# Side-chain swaps in a minibinder against RsmD

The target is bacterial 16S rRNA (guanine(966)-N(2))-methyltransferase RsmD.

Target sequence: MRVIAGHAHGRKLKAPRGLKTRPASARARQSIFSRLETALDFEVLRVLDLFAGSGSLGIEALSRGAAHATFVDSSRPATRTIRENLGELGLGERARVLTADVLRALSALALENQRFGLVFVDPPYARDISATVLYALAEGGLVEPGGWVVVRQSRRAPAPPEGPVALPQFKVAVIGDHRIAFYRRPNNGAEEN

Starting binder sequence: KKTKKQKVEEFILRLFFLSVYLLVAREKSKSKEDLAENLEYFNRRMKQLKKDIEEFIEKVKAE

Here is the predicted structure of the unmutated complex.
């Protein structure tokens, strides 16, 4: 697979050895990032890529100018591949890679008072784990005001979770074989008058 | 509109995260003061969860 746009466009990404993965298609990645670039200021954007796999989503964000990306995957072959891809692309200084269970990583990041403007949730299996992750993001205070959470599912998966009150779902799109659900923390930096 | 069962499931998910948070706070706090600060955060979130459950109980009783 290749980076679609930005400073690393056209560069190849290695896939984790020995893992069966279903990375987002180029069409799905392009559609997701078109929407994100309209809504988010990438120059200050801190990205969290959960169940990162090859790191394609977080790496695409970095290539398009995201300030920083944290990658989490419990698979050592996956996180080794992410580090290799980052190194070959010269993106390592704007990246952090964690080999950990996602819930334990989210707790550790919450203890560090980390906040993210964009979170990808792309589990290899869907039900209940996406809801569990959404509630963890909200409870841990990990999404900054105005920040987005993007959940990828199979088009044929059960309906995506409605999400916590702090992270309401606001859009669901079907792109080829993918269902993409979007959640946003309301912006609480300004009062309406 | 969420069912009563769905609301309880949401409380379960919030409580589950808080239990993992406490485990990680025990493992990763750097000092006695850092641990106290992390436990204060945990306590604030537990208080909010308790408040939300109490409000739900009142809503159920009113029906």
């Amino acid at each position: 697979m290749r980076v679609i746009a930005g400073h690393a466009h056209g560069r190849k990404l290695k896939a984790p050895r020995g893992l069966k993965t279903r990375p987002a298609s180029a069409r799905a990645r392009q559609s997701i990032f078109s929407r994100l670039e309209t809504a988010l200021d990438f120059e200050v954007l801190r990205v969290l890529d959960l169940f990162a796999g090859s790191g394609s989503l977080g790496i695409e964000a970095l290539s398009r100018g995201a300030a920083h990306a944290t990658f989490v995957d419990s698979s050592r072959p996956a996180t080794r591949t992410i580090r290799e891809n980052l190194g070959e692309l010269g993106l390592g200084e704007r990246a952090r890679v964690l080999t950990a269970d996602v819930l334990r990583a989210l707790s550790a990041l919450a203890l560090e008072n980390q906040r993210f403007g964009l979170v990808f949730v792309d589990p290899p299996y869907a039900r209940d784990i996406s809801a569990t992750v959404l509630y963890a993001l909200a409870e841990g205070g990990l999404v900054e005001p105005g920040g987005w959470v993007v959940v990828r599912q199979s088009r044929r998966a059960p309906a995506p979770p409605e999400g916590p009150v702090a992270l309401p779902q606001f859009k669901v799109a079907v792109i080829g074989d993918h269902r993409i659900a979007f959640y946003r923390r309301p912006n609480n930096g300004a009062e309406e008058n | 509109k969420k069912t009563k069962k769905q609301k309880v499931e949401e409380f379960i998910l919030r409580l589950f995260f808080l239990s993992v948070y406490l485990l990680v706070a025990r493992e990763k706090s750097k000092s006695k003061e850092d641990l106290a600060e992390n436990l204060e955060y945990f306590n604030r979130r537990m208080k909010q969860l308790k408040k939300d459950i109490e409000e739900f109980i009142e809503k159920v009783k009113a029906e």

All structures here are computed, and every verdict on binding is a prediction drawn from them rather than a measurement.

## Around target N113 and E139, and away from the interface

Consider E37->K, at a site on the binder's second helix that has no stable contact with the target. Does it raise, lower, or preserve binding?

Prediction: It raises binding by a large margin. The new lysine only grazes target N113, too little to explain the gain. Reversing the charge may improve the electrostatics at the edge of the interface. This variant becomes the incumbent, the best design so far, on which the next swap is made.

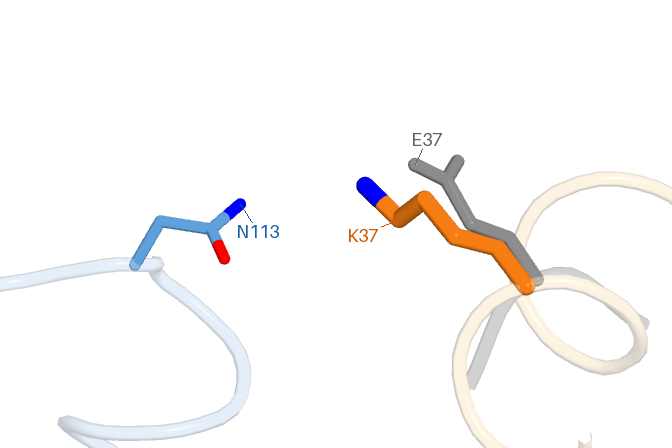
E37->K beside target N113, with the old side chain in gray, the new one in orange and the target in blue. Here and below, any dashes link polar atoms that lie close in one sampled model; the text follows the consensus of the predictions, so the two can differ.

Binder R14, on the first helix, lies against target Y135 and E139 and forms a salt bridge with the latter. What is the expected effect of R14->I?

Prediction: It is expected to diminish binding greatly. The variant cannot be placed reliably on the target, so its contacts are unknown. Isoleucine has neither the reach nor the positive charge of arginine, making loss of the salt bridge a likely cause. R14 stays.

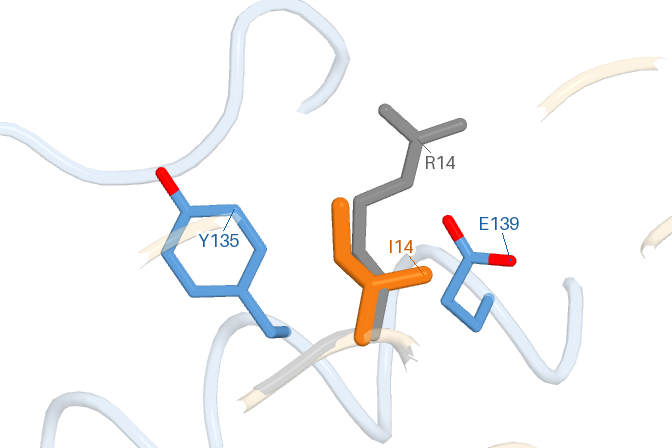
R14->I, overlaid on the earlier design's pose, with target Y135 and E139.

Binder K5, early in the first helix, makes no lasting contact with the target. Does K5->E strengthen the binder's hold?

Prediction: No, binding stays roughly where it was. The glutamate is also out of contact, and a charge this far from the target probably matters little. The swap is not kept.

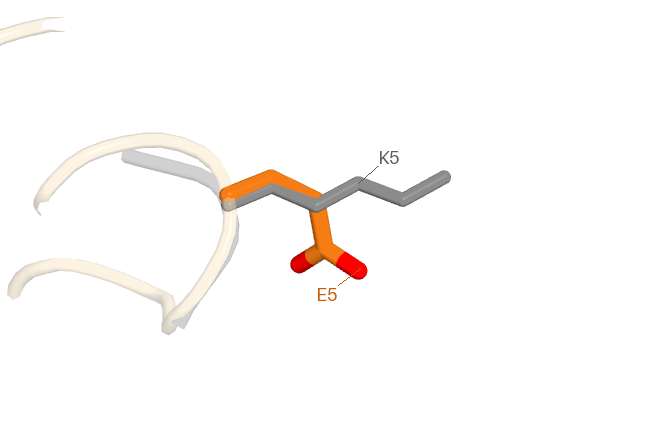
K5->E, with no target residue near enough to be drawn.

## The binder's second helix

Binder Y41 makes a hydrogen bond to the backbone of target E139. Which direction does binding move with Y41->W?

Prediction: Nowhere; it stays about flat. Tryptophan gives up the hydrogen bond and rests on target G140. Binder L18 settles against target E139, binder R45 trades its salt bridge for a hydrogen bond to that residue's backbone, and binder A25 leaves target L111. These gains and losses may cancel out. The incumbent keeps Y41.

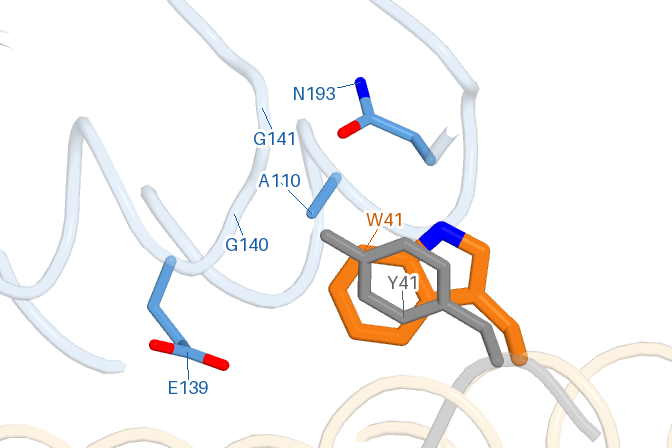
Y41->W among target A110, E139, G140, G141 and N193.

Consider N38->T, where the binder's asparagine sits against target L111. Does it raise, lower, or preserve binding?

Prediction: It lowers binding sharply. No trustworthy bound arrangement emerges, so contacts cannot explain the result. Threonine branches close to the backbone and may fit poorly where this helix meets L111. N38 is retained.

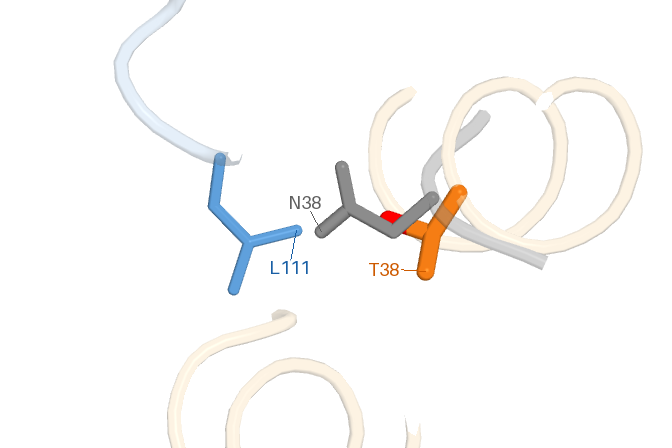
N38->T next to target L111.

Binder Q48 only brushes N193, at the end of the target chain. What effect should Q48->K have on binding?

Prediction: It is expected to have essentially none. Lysine finds no steady partner on the target, and the faint contact it gives up was probably worth little. The incumbent is unchanged.

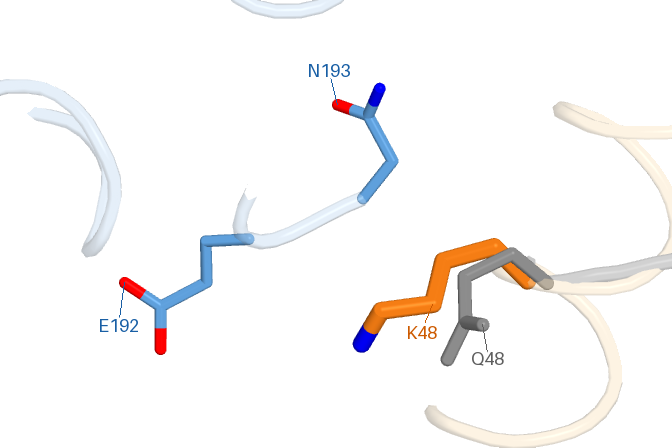
Q48->K near target E192 and N193.

## Along the target helices bearing R104 and Y135

Binder L23, on the first helix, has no consistent contact with the target. Does L23->Q strengthen the binder's hold?

Prediction: Yes, it strengthens binding. Glutamine makes only a glancing contact with target R104, but binder F17 gains packing against target L106, as does binder V20 against target L103. A polar side chain may suit this rim position better and let the helix seat more snugly. L23->Q joins E37->K in the incumbent.

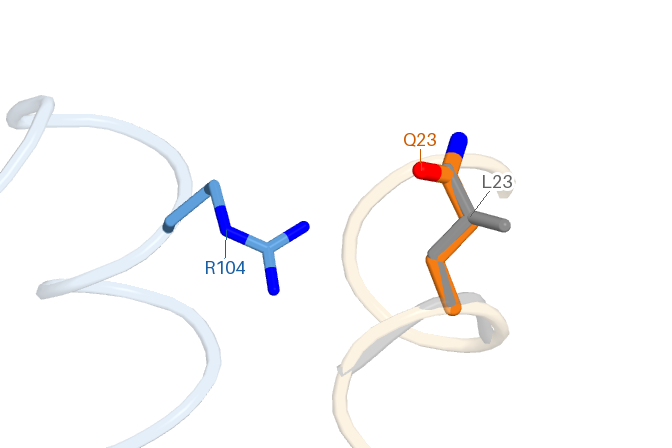
L23->Q beside target R104.

Binder L13, on the first helix, nestles against target A131, T132 and Y135. Which way does binding move with L13->V?

Prediction: Downward, and a long way. Valine still meets T132 and Y135 but no longer reaches A131, and binder F16 loses touch with target T132. Hydrophobic character alone seems insufficient: the patch probably needs the length of leucine, which is also better suited to a helix. L13 stays.

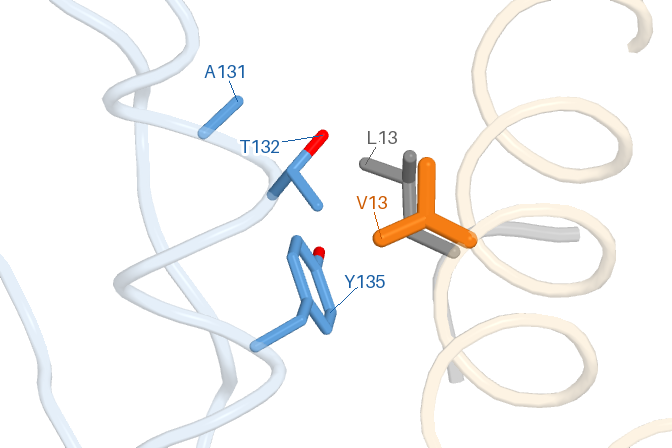
L13->V against target A131, T132 and Y135.

Consider F16->E, which replaces a ring on the binder's first helix that lies against target L103 and T132. Does it raise, lower, or preserve binding?

Prediction: It raises binding. Glutamate keeps the contact with L103, drops the one with T132 and forms no salt bridge, so the contacts do not account for the improvement. A smaller, polar side chain may be easier to accommodate here than a bulky ring. The incumbent now carries E37->K + L23->Q + F16->E.

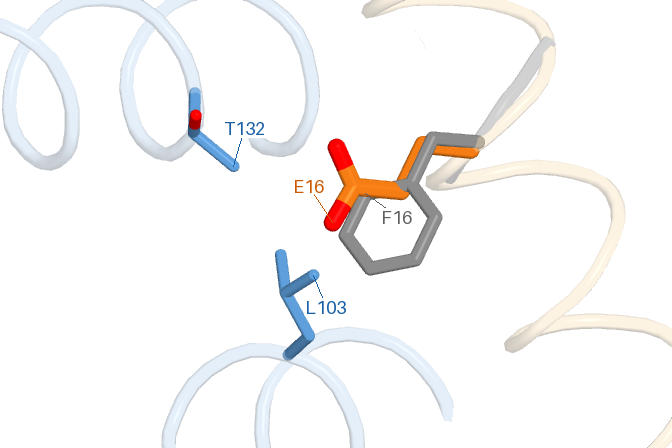
F16->E with target L103 and T132.

## Polar contacts at target E139 and Y135

Binder R45 reaches from the second helix to form a salt bridge with target E139. What is the expected effect of R45->H?

Prediction: It is expected to diminish binding greatly. Histidine touches E139 and hydrogen-bonds to it, but the salt bridge is gone. Since histidine is shorter and mostly uncharged at neutral pH, the result suggests that a hydrogen bond from it is a poor substitute for a long, positive side chain. R45 is retained.

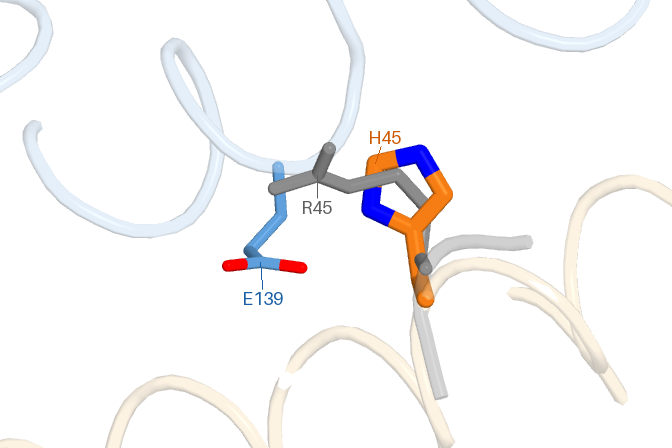
R45->H facing target E139.

Binder E10, on the first helix, leans on target Y135 and makes a hydrogen bond to it. Does E10->W strengthen the binder's hold?

Prediction: No, binding gets weaker. Tryptophan still lies against Y135, but without the hydrogen bond. A carboxylate is a good acceptor for a tyrosine hydroxyl, and extra aromatic surface apparently does not repay its loss. The incumbent keeps E10.

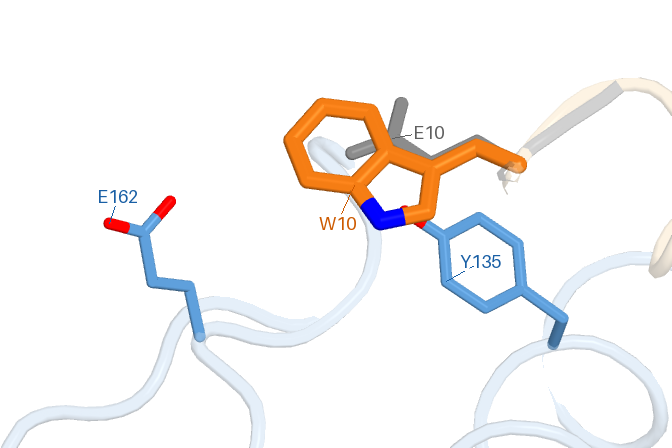
E10->W near target Y135 and E162.

## The middle of the binder's first helix

Binder F17 spans two target helices, touching L106 and S107 on one and A136, E139 and G140 on the other. Which direction does binding move with F17->Q?

Prediction: Steeply downward. The variant's placement on the target is too uncertain for its contacts to be described. A flexible, polar glutamine probably cannot fill this space as the broad, nonpolar ring does. The swap is dropped.

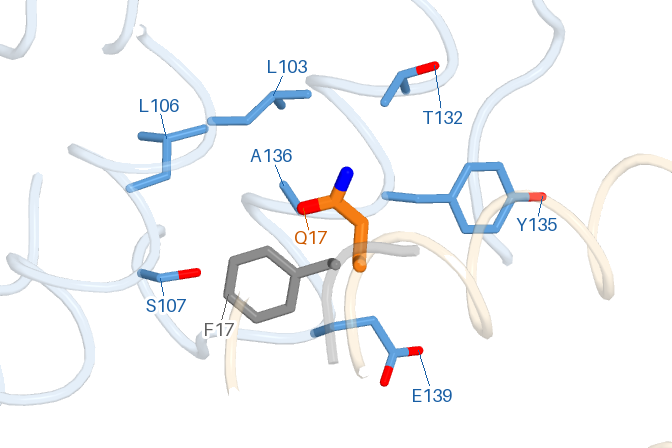
F17->Q amid target L103, L106, S107, T132, Y135, A136 and E139.

Consider V24->Y, where the binder's valine is tucked against target R104, S107, A108 and L111. Does it raise, lower, or preserve binding?

Prediction: It lowers binding by a large margin. Tyrosine touches the same target residues, but its neighbors suffer: binder Y21 loses its packing on target S107, binder A25 on target L111, and binder K28 on target A108. The larger ring likely props the helices apart where valine lets them close. V24 stays.

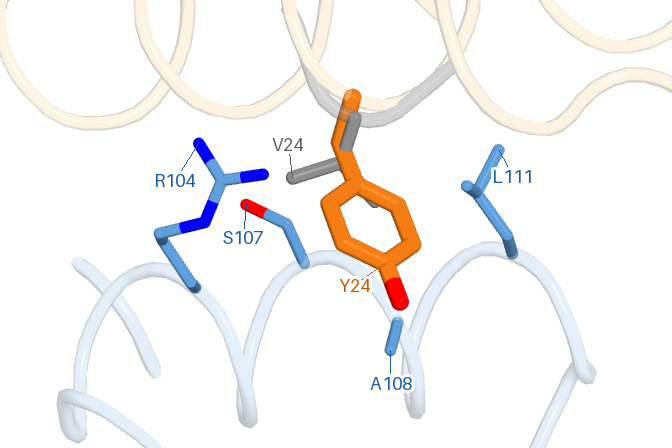
V24->Y against target R104, S107, A108 and L111.

The incumbent's F17 ring sits among target L106, S107, A136, E139 and G140. What effect should F17->V have on binding?

Prediction: It is expected to diminish binding severely. Valine meets target Y135, A136 and E139 but misses L106, S107 and G140. Binder E16, Y21 and A25 also come away from target L103, A110 and L111, respectively. A new hydrogen bond from binder Q23 to target R104 and packing of binder R45 on target E139 do not compensate. Together with the glutamine variant, this suggests that the site needs a large hydrophobic group to bridge both target helices. F17 is retained.

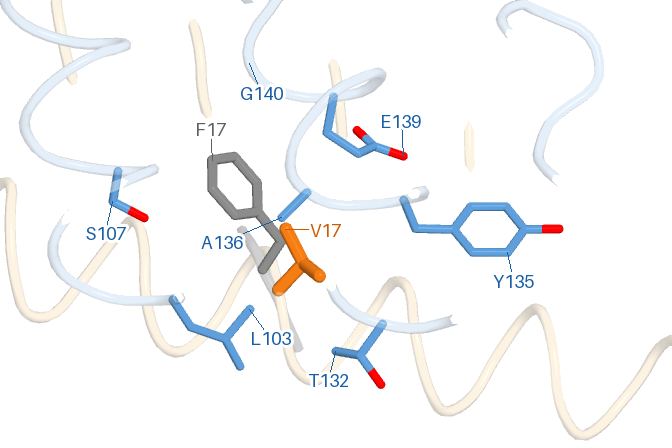
F17->V amid target L103, S107, T132, Y135, A136, E139 and G140.

Binder E16 rests against target L103. Does E16->Q strengthen the binder's hold?

Prediction: No, binding stays roughly where it was. Glutamine has a similar shape and keeps the L103 contact. As it is neutral, the earlier gain at this position probably owes little to negative charge. E16 remains in the incumbent.

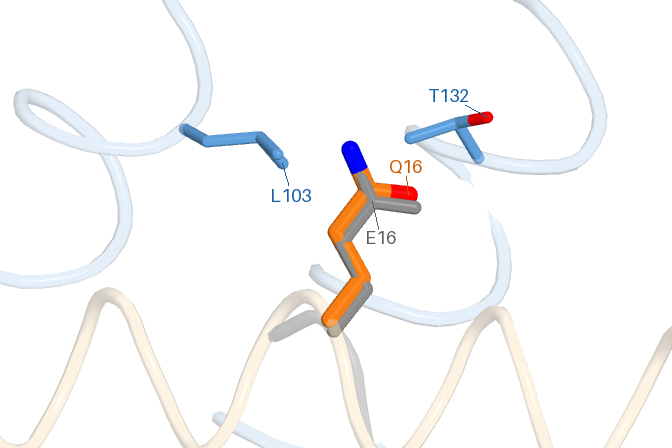
E16->Q with target L103 and T132.

In the incumbent, binder L18 makes only light contact with target E139. Which way does binding move with L18->E?

Prediction: Downward. The swap puts a negative charge close to that of E139. Binder F17 loses contact with target L106 and S107, and binder E16 with target L103, although binder Q23 gains a hydrogen bond to target R104 and binder R45 presses against E139. Repulsion between the carboxylates plausibly shifts the helix. L18 stays.

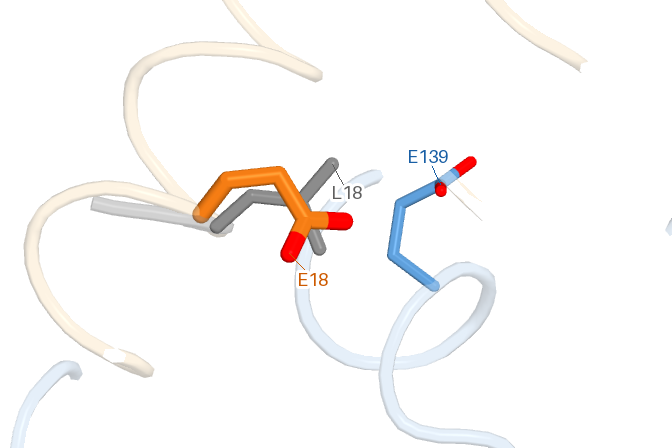
L18->E next to target E139.

Consider Y21->Q. The binder's tyrosine covers target S107, A110 and L111 and has a backbone hydrogen bond with S107. Does the swap raise, lower, or preserve binding?

Prediction: It lowers binding sharply. Glutamine merely skims S107 and A110. Binder R14, E16 and V24 lose packing on target E139, L103 and L111, respectively, while binder Y41 moves onto L111 and binder Q23 hydrogen-bonds to target R104. The wide face of the tyrosine ring appears to steady much of the interface. The incumbent keeps Y21.

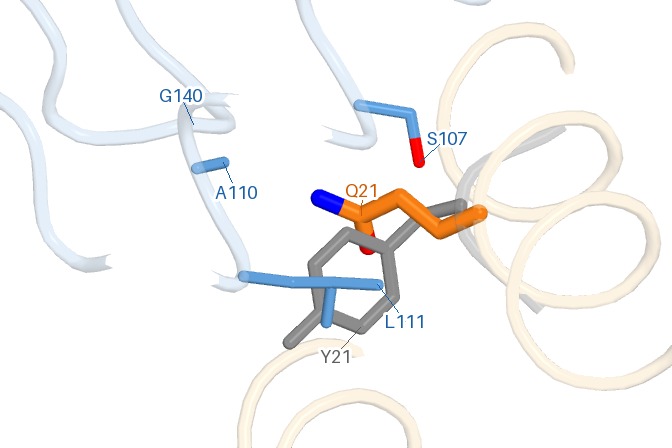
Y21->Q near target S107, A110, L111 and G140.

Binder E16 has target L103 as its packing partner. What is the expected effect of E16->T?

Prediction: It is expected to have no real effect, even though threonine hardly reaches L103. With glutamate, glutamine and threonine all faring alike, the benefit here seems to come from replacing phenylalanine with something smaller and polar. The swap is not kept.

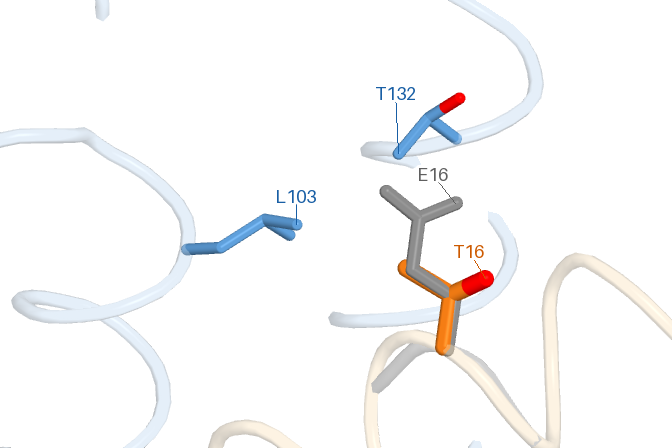
E16->T with target L103 and T132.

## The interface as a whole

The best design of the series carries F16->E + L23->Q + E37->K and is predicted to bind far better than the start.

Final binder sequence: KKTKKQKVEEFILRLEFLSVYLQVAREKSKSKEDLAKNLEYFNRRMKQLKKDIEEFIEKVKAE

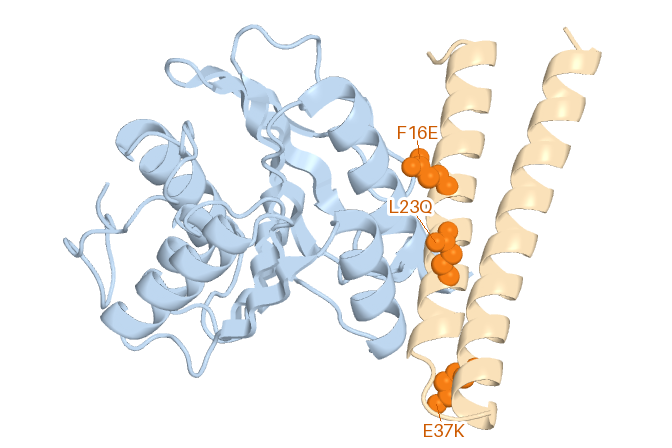
The whole final complex, with the target in pale blue, the binder in pale orange and the side chains that differ from the start as orange spheres.

The predictions favor a closely fitted hydrophobic face on the binder's first helix: leucine at 13 to reach target A131, phenylalanine at 17 to span the two target helices, tyrosine at 21 over target S107, A110 and L111, and a compact valine at 24. Around that core, they favor arginines at binder positions 14 and 45 to pair with target E139, a hydrogen-bonding glutamate at 10 for target Y135, and asparagine at 38 beside target L111.

At the binder's rim, the modelled preferences are a polar residue at 16, glutamine at 23 and lysine at 37, though direct contacts explain these poorly. Positions 5, 41 and 48 tolerate the swaps tried. The predictions argue against shrinking binder residues 13, 17 or 21, adding bulk at 24, placing tryptophan at 10 or threonine at 38, removing either arginine, or bringing a negative charge next to target E139 at position 18.